User: The target is a HIT family protein.

Target sequence: MKEFTLDDRLANDSVSVAITGLCDVRLMKDRRWPWLVLIPRRPDKSEVFELTPLDRILLTFETDKVASALKTVTGAAKINVGALGNIVRQLHVHVIARFEGDANWPGPVWGYGKAEPYSDEDMNSLIAKLRETLSQ

Starting minibinder sequence: SKRIRRYRFVVIYEDEEGNKEERARQVINVNLDASPEKIAEGDQKAKTLRDLLEGALKEPEYENATLTVTVKD

A model of the two together, with the target as the first chain:
């Protein structure tokens, strides 16, 4: 039986926020947008339809909860949700807080510019707020 | 401290060899100090998740799976 292992690129590019019933929830190291990824902790999954019906229900439920928490914590004007996977093939769902006038507005975040790292203080502060909100 | 109604959903699968495996776990917390409307909304979310999980368990691959939902105030 295979064990779940987080893709190295996702691990390097993000910091852990929380573990939900299904997902590893992580914050991308890019302060331009508060940007979460949800990774279902199932081995060898690259597409949502490869998840069991049970896991697809959990993923939708957890995506909704995380998106709501992100909007509450950040005051975002919109949440963008999507799954790409052209480069990192391990299944992960992006949940991104957007503000009018943010970088590349109204365009999507993918492919635009270069990541700008958080300071440790700002990153840890955001993670703490997200953890608190998700525990409610 | 908050007063919380906690719904815990656990799905246990038993294979043909008798081995048991947890296949799903989820928790919904409803803040009982919130407005009646918010409490009802939380309880409805729990009912919706229960119904969805029960529906998924009707698929043939889940004939040996059991959903347990526990509630604690």
């Amino acid at each position: 039986m295979k064990e779940f292992t987080l893709d190295d690129r996702l691990a390097n590019d993000s910091v852990s926020v929380a573990i939900t019933g299904l997902c590893d929830v992580r914050l991308m190291k890019d302060r331009r947008w508060p940007w979460l990824v949800l990774i279902p902790r199932r081995p060898d999954k690259s597409e949502v339809f490869e998840l069991t019906p049970l896991d697809r229900i959990l993923l939708t439920f957890e995506t909704d909860k995380v998106a709501s928490a992100l909007k509450t914590v950040t005051g975002a004007a919109k949440i963008n949700v999507g799954a790409l996977g052209n480069i990192v093939r391990q299944l992960h769902v992006h949940v991104i807080a957007r503000f009018e006038g943010d970088a590349n507005w109204p365009g999507p975040v993918w492919g635009y510019g270069k990541a700008e790292p958080y300071s440790d203080e700002d990153m840890n502060s955001l993670i703490a707020k997200l953890r608190e909100t998700l525990s409610q | 401290s908050k007063r919380i109604r906690r719904y815990r959903f656990v799905v246990i699968y038993e294979d043909e060899e008798g081995n048991k495996e947890e296949r799903a776990r989820q928790v919904i917390n409803v803040n009982l100090d919130a407005s009646p409307e918010k409490i009802a909304e939380g309880d409805q979310k729990a009912k919706t998740l229960r119904d969805l999980l029960e529906g998924a368990l009707k698929e043939p691959e889940y004939e040996n799976a059991t959903l347990t939902v526990t509630v604690k105030d």

Model: Every structure and outcome discussed here is a computed prediction, and none rests on a binding measurement.

User: What does A56->T do in the binder's first helix?

Model: It ranks about level with the starting design, which remains the baseline. Alanine rests against target P53 and L54, and threonine keeps both while also reaching I57. The extra contact brings no clear advantage.

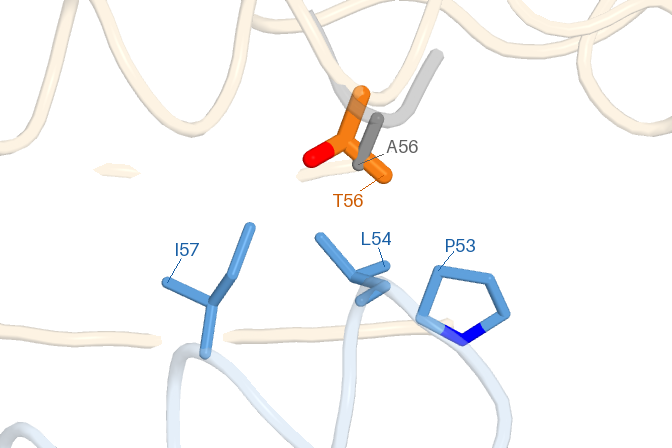
A56->T beside target P53, L54 and I57, with the old side chain in gray, the new one in orange and target residues in blue. Here and below, any dashes link polar atoms that lie close in one sampled model; only those that persist from model to model count as bonds in the text.

User: What about L52->K, in the same helix?

Model: Predicted affinity rises sharply, and this candidate becomes the baseline. Both side chains lie against target I57, while binder Y62 loses its hydrogen bond to target T52. Lysine may suit a partly exposed site, packing with its carbon chain and leaving its charge in water, but the contacts do not explain so large a gain.

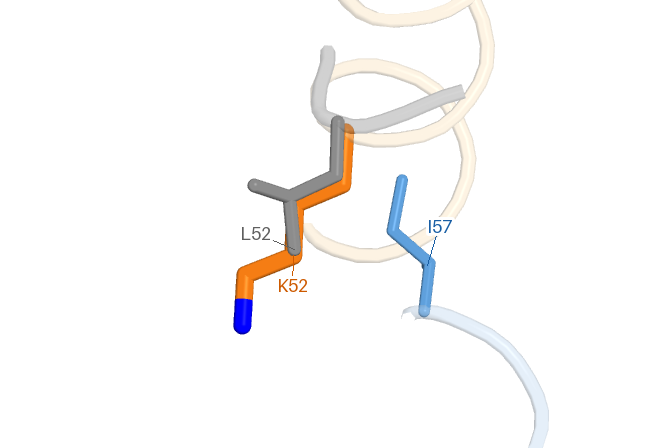
L52->K shown with target I57.

User: How does R25->N in the second strand fare together with L49->A in the helix?

Model: The pair ranks far lower. In the baseline, binder R25 only grazes target G21, L22 and L58, and binder L49 sits against target F61. The candidate cannot be placed reliably on the target, so its contacts are unknown. Trimming leucine could leave the aromatic ring poorly covered, though this comparison cannot separate the changes.

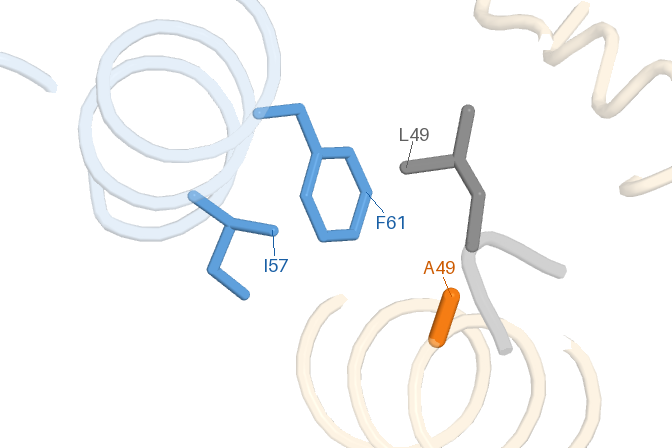
L49->A shown with target I57 and F61.

User: And K2->T, in the loop at the binder's N-terminus?

Model: Predicted affinity is essentially unchanged, so K2 stays. Lysine just brushes target Q136, and threonine has no lasting contact. That light touch appears to matter little.

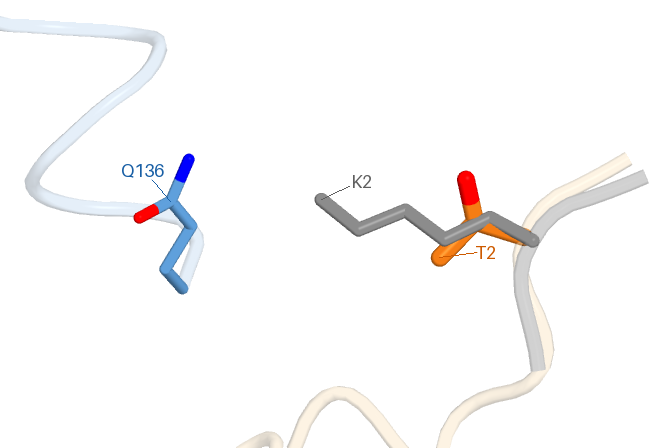
K2->T shown with target Q136.

User: What happens with R23->K in the second strand?

Model: It ranks about the same and is not kept. Either residue makes a backbone hydrogen bond to target R42, so swapping one long, positive side chain for another leaves that link intact.

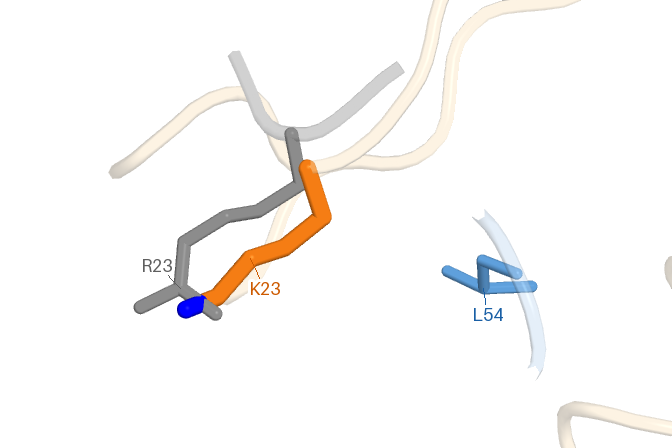
R23->K shown with target L54.

User: Suppose that strand takes both A24->Y and N29->L.

Model: This candidate is predicted to bind much worse. Binder A24 normally nestles against target L54, and binder N29 hydrogen-bonds to the backbone of target S135. With both replaced, no trustworthy arrangement of the complex emerges. Tyrosine may be too bulky, and leucine's side chain cannot form a hydrogen bond, so either or both could be responsible.

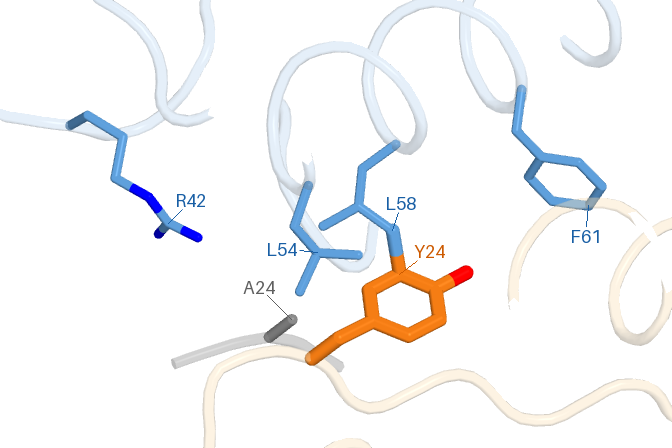
A24->Y shown with target R42, L54, L58 and F61.

User: What about V11->I in the first strand, with K52->F in the helix?

Model: Together they are expected to reduce affinity greatly. In the baseline, binder V11 meets target L54 and binder K52 meets target I57, but the candidate's position is too uncertain to assign contacts. Isoleucine adds bulk, and phenylalanine replaces a flexible, charged chain with a rigid ring. Crowding is plausible at either site.

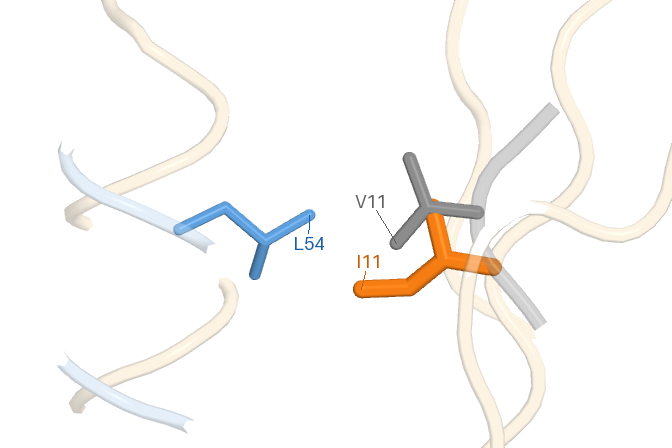
V11->I shown with target L54.

User: How do R23->Y and R25->M do together in the second strand?

Model: They rank lower than the baseline. Y23 keeps the backbone bond to target R42, leans on target R42 and L54, and hydrogen-bonds to target T52 and D55. M25 retains only arginine's faint touch on target G21. Elsewhere, binder Y62 gains a hydrogen bond to target T52 but leaves target P53, and binder A24 comes away from target L54. The lost packing or the removal of positive charges may outweigh the new bonds.

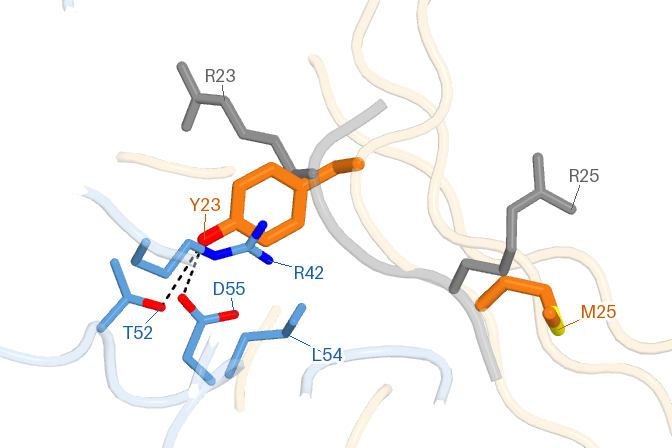
R23->Y and R25->M shown with target R42, T52, L54 and D55.

User: What does the charge reversal E63->K do in a binder loop?

Model: The ranking hardly moves, and E63 is retained. Neither glutamate nor lysine holds a steady contact with the target, which probably explains the indifference to charge.

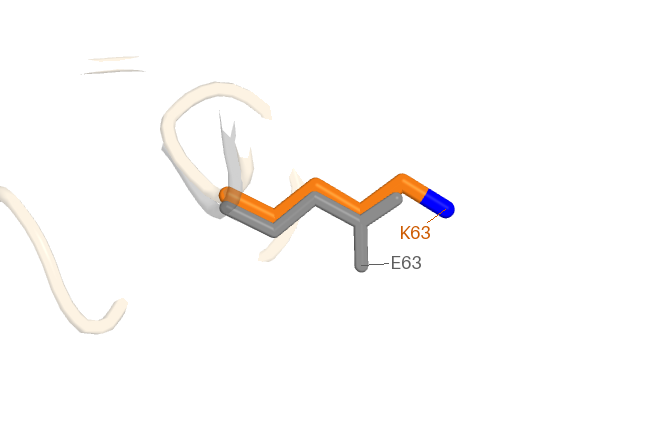
E63->K, with no target residue near enough to be drawn.

User: And E59->L, also in a loop?

Model: This change is expected to enhance affinity, and it joins K52 in the baseline. Glutamate has no stable partner on the target, whereas leucine settles against target P53. Proline's ring offers a nonpolar surface, and covering it with a hydrophobic side chain is a likely source of the gain.

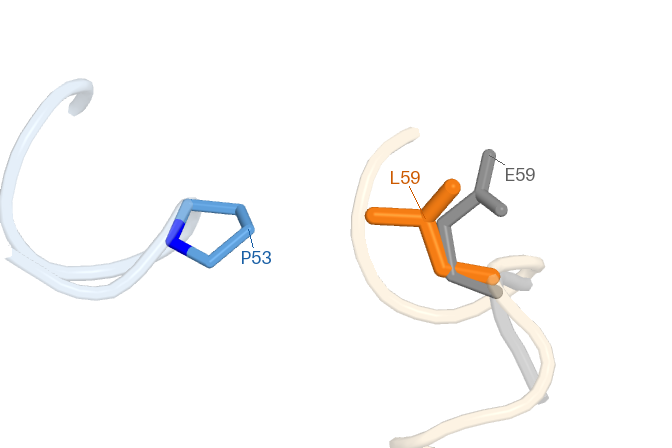
E59->L shown with target P53.

User: What comes of V27->T in the second strand?

Model: It is predicted to bind about equally well, so the baseline keeps valine. V27 makes only glancing contact with target K65, and the similarly sized but more polar threonine makes no consistent contact. The position seems peripheral.

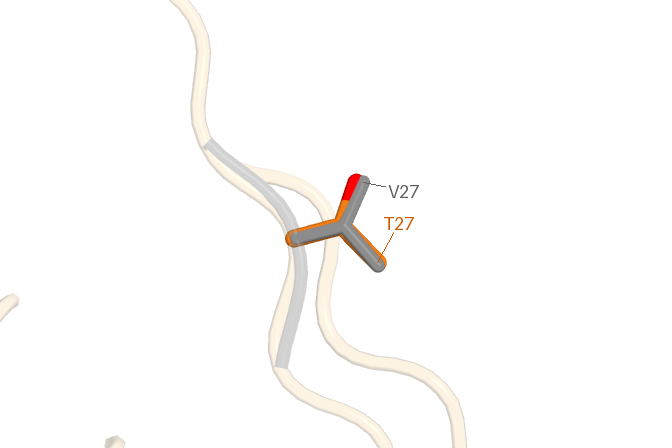
V27->T, with no target residue within drawing range.

User: How about V11->A in the first strand?

Model: Predicted affinity falls. Valine presses against target L54, which alanine scarcely reaches. Binder L53 now meets that leucine, and binder Y62 hydrogen-bonds to its backbone and to target T52, while binder Q26 loses its packing with target L58. These shifts apparently fail to make up for valine's missing methyl groups.

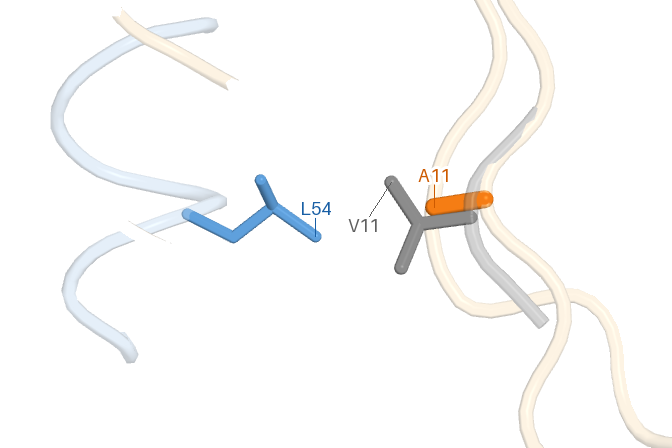
V11->A shown with target L54.

User: What if Q26->M in the second strand comes with D43->E in the helix?

Model: That candidate ranks lower. Binder Q26 lies against target L58 and F61 and hydrogen-bonds to target E62. Methionine touches the same residues but loses the bond, and binder position 43 has no steady contact before or after. New packing appears between binder A24 and target L58, and between binder T48 and target F61. The missing hydrogen bond is a reasonable suspect, although D43->E cannot be ruled out.

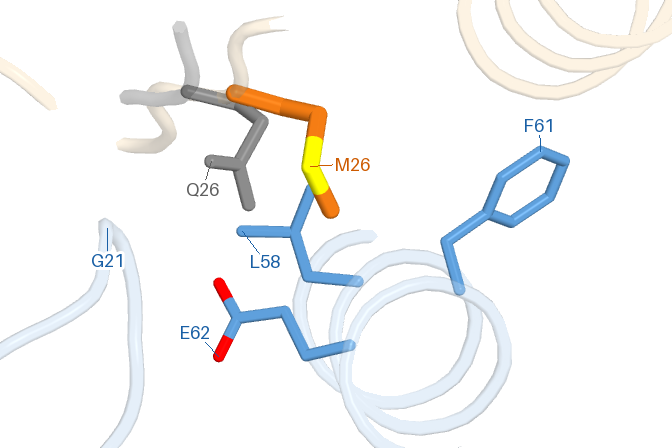
Q26->M shown with target G21, L58, F61 and E62.

User: What does R25->N do by itself?

Model: It is predicted to bind worse. Arginine skims target G21, L22 and L58, while the shorter asparagine skims only G21. Binder L57 also loses contact with target L54, though binder Y62 gains hydrogen bonds to target T52 and the L54 backbone. Arginine's reach or charge may matter more than its light contacts suggest. The loss is milder than in the earlier pairing with L49->A, hinting that the alanine does harm of its own.

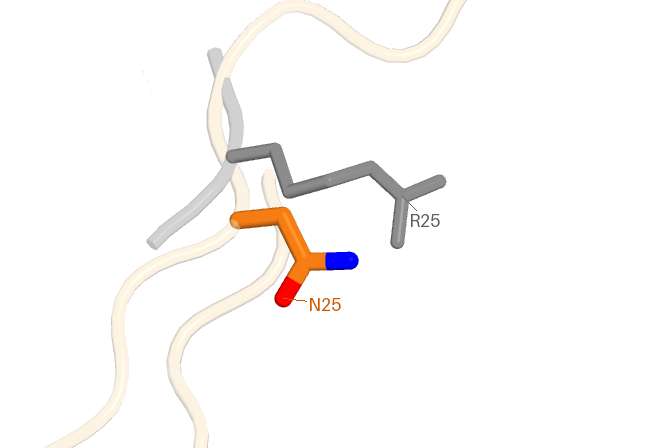
R25->N, with no target residue close enough to appear.

User: And Q26->L, next along the strand?

Model: Predicted affinity falls steeply. Leucine preserves the packing against target L58 and F61 but cannot hydrogen-bond to target E62. Binder L57 and Y62 lose their packing with target L54 and P53, respectively, while binder A24 gains target L58 and binder Y62 bonds to target T52. Both nonpolar replacements of Q26 appear in lower-ranked candidates, which supports a role for glutamine's amide.

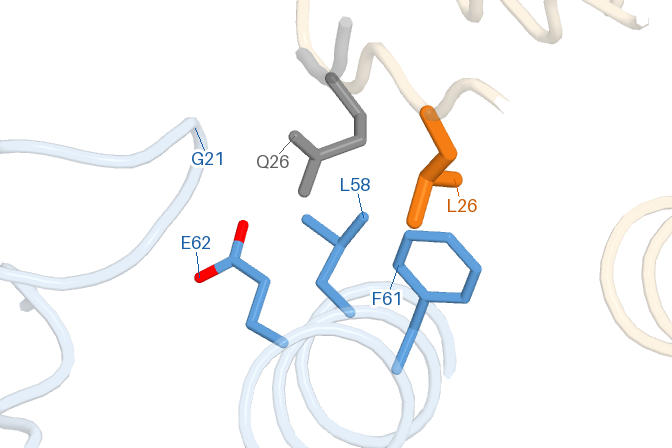
Q26->L shown with target G21, L58, F61 and E62.

User: How does L49->N in the helix compare?

Model: It ranks far lower. Leucine lies against target F61, and with asparagine there the binder has no dependable placement. This single change points to a need for hydrophobic bulk beside the ring, which also fits the result for the pair containing L49->A.

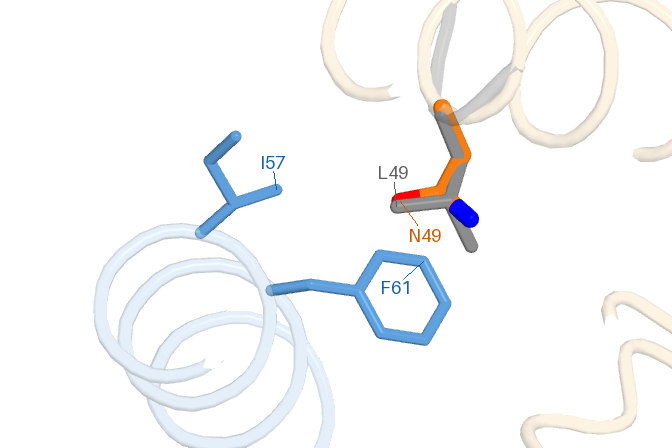
L49->N laid onto the baseline's pose, with target I57 and F61.

User: What about R23->L in the second strand, plus K45->T in the helix?

Model: The pair is predicted to bind better, and both changes enter the baseline. L23 preserves the backbone bond to target R42 and adds packing against target L54. K45 touches target F61 in the starting design but has no steady contact in the outgoing baseline, whereas T45 rests on that ring. Each new contact could help, and neither change can be credited alone.

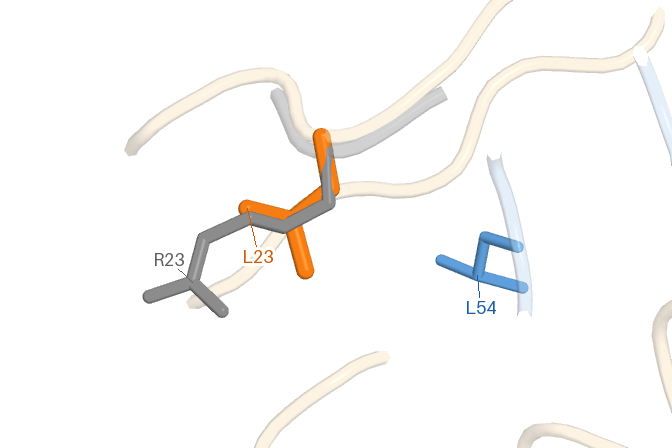
R23->L shown with target L54.

User: What is the effect of A24->M in the second strand?

Model: It is expected to reduce affinity, so A24 stays. Alanine sits against target L54, while methionine meets target L58 instead. A small residue may let the strand fit more closely, consistent with the result for the pair containing A24->Y.

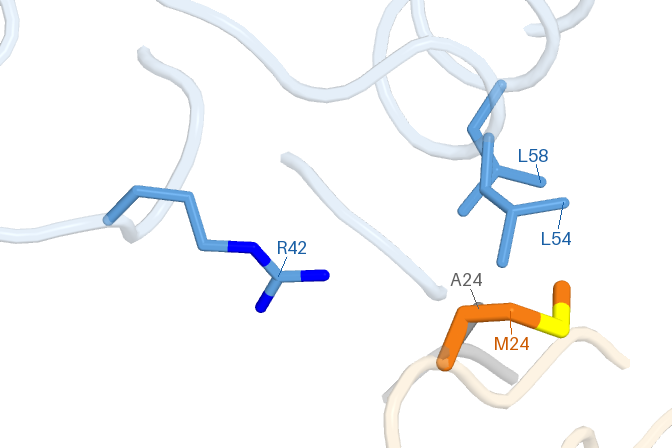
A24->M shown with target R42, L54 and L58.

User: Which design ranks highest overall?

Model: The one carrying R23->L, K45->T, L52->K and E59->L. It ranks far higher than the start, and its interface is predicted with confidence.

Its sequence is: SKRIRRYRFVVIYEDEEGNKEELARQVINVNLDASPEKIAEGDQTAKTLRDKLEGALKLPEYENATLTVTVKD

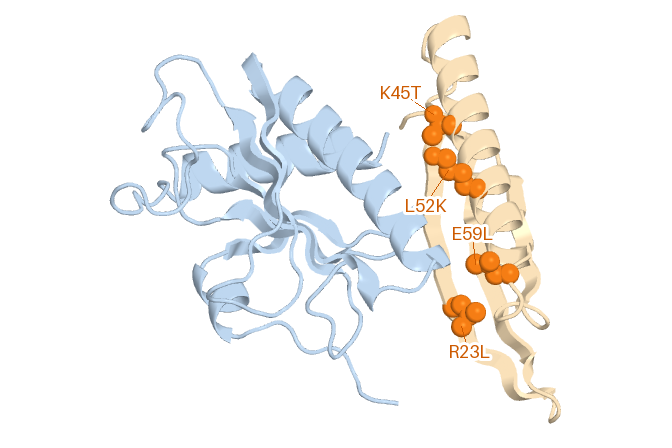
The whole final complex, with the target in pale blue, the binder in pale orange and side chains that differ from the start as orange spheres.

User: So what does this target want from a binder?

Model: The predictions favor well-fitted nonpolar cover for the helical surface formed by target P53, L54, I57, L58 and F61. Binder V11, L23, A24 and L57 surround target L54, binder L59 and Y62 cover target P53, and binder I28, T45 and L49 meet target F61. Binder K52 and L53 lie against target I57, with lysine strongly preferred to leucine at 52. The support for L23 and T45 applies to them as a pair.

Polar links accompany that packing. The best supported is the hydrogen bond from binder Q26 to target E62. The final model also has a backbone bond from binder L23 to target R42, a bond from binder N29 to the backbone of target S135, and a salt bridge from binder K2 to target E132, although replacing K2 makes little difference in an earlier baseline.

On the binder, the predictions favor keeping leucine at 49, glutamine at 26, arginine at 25, valine at 11 and a small residue at 24. They argue against making 49 polar, making 26 nonpolar, shrinking 11 or enlarging 24, even when new contacts appear elsewhere.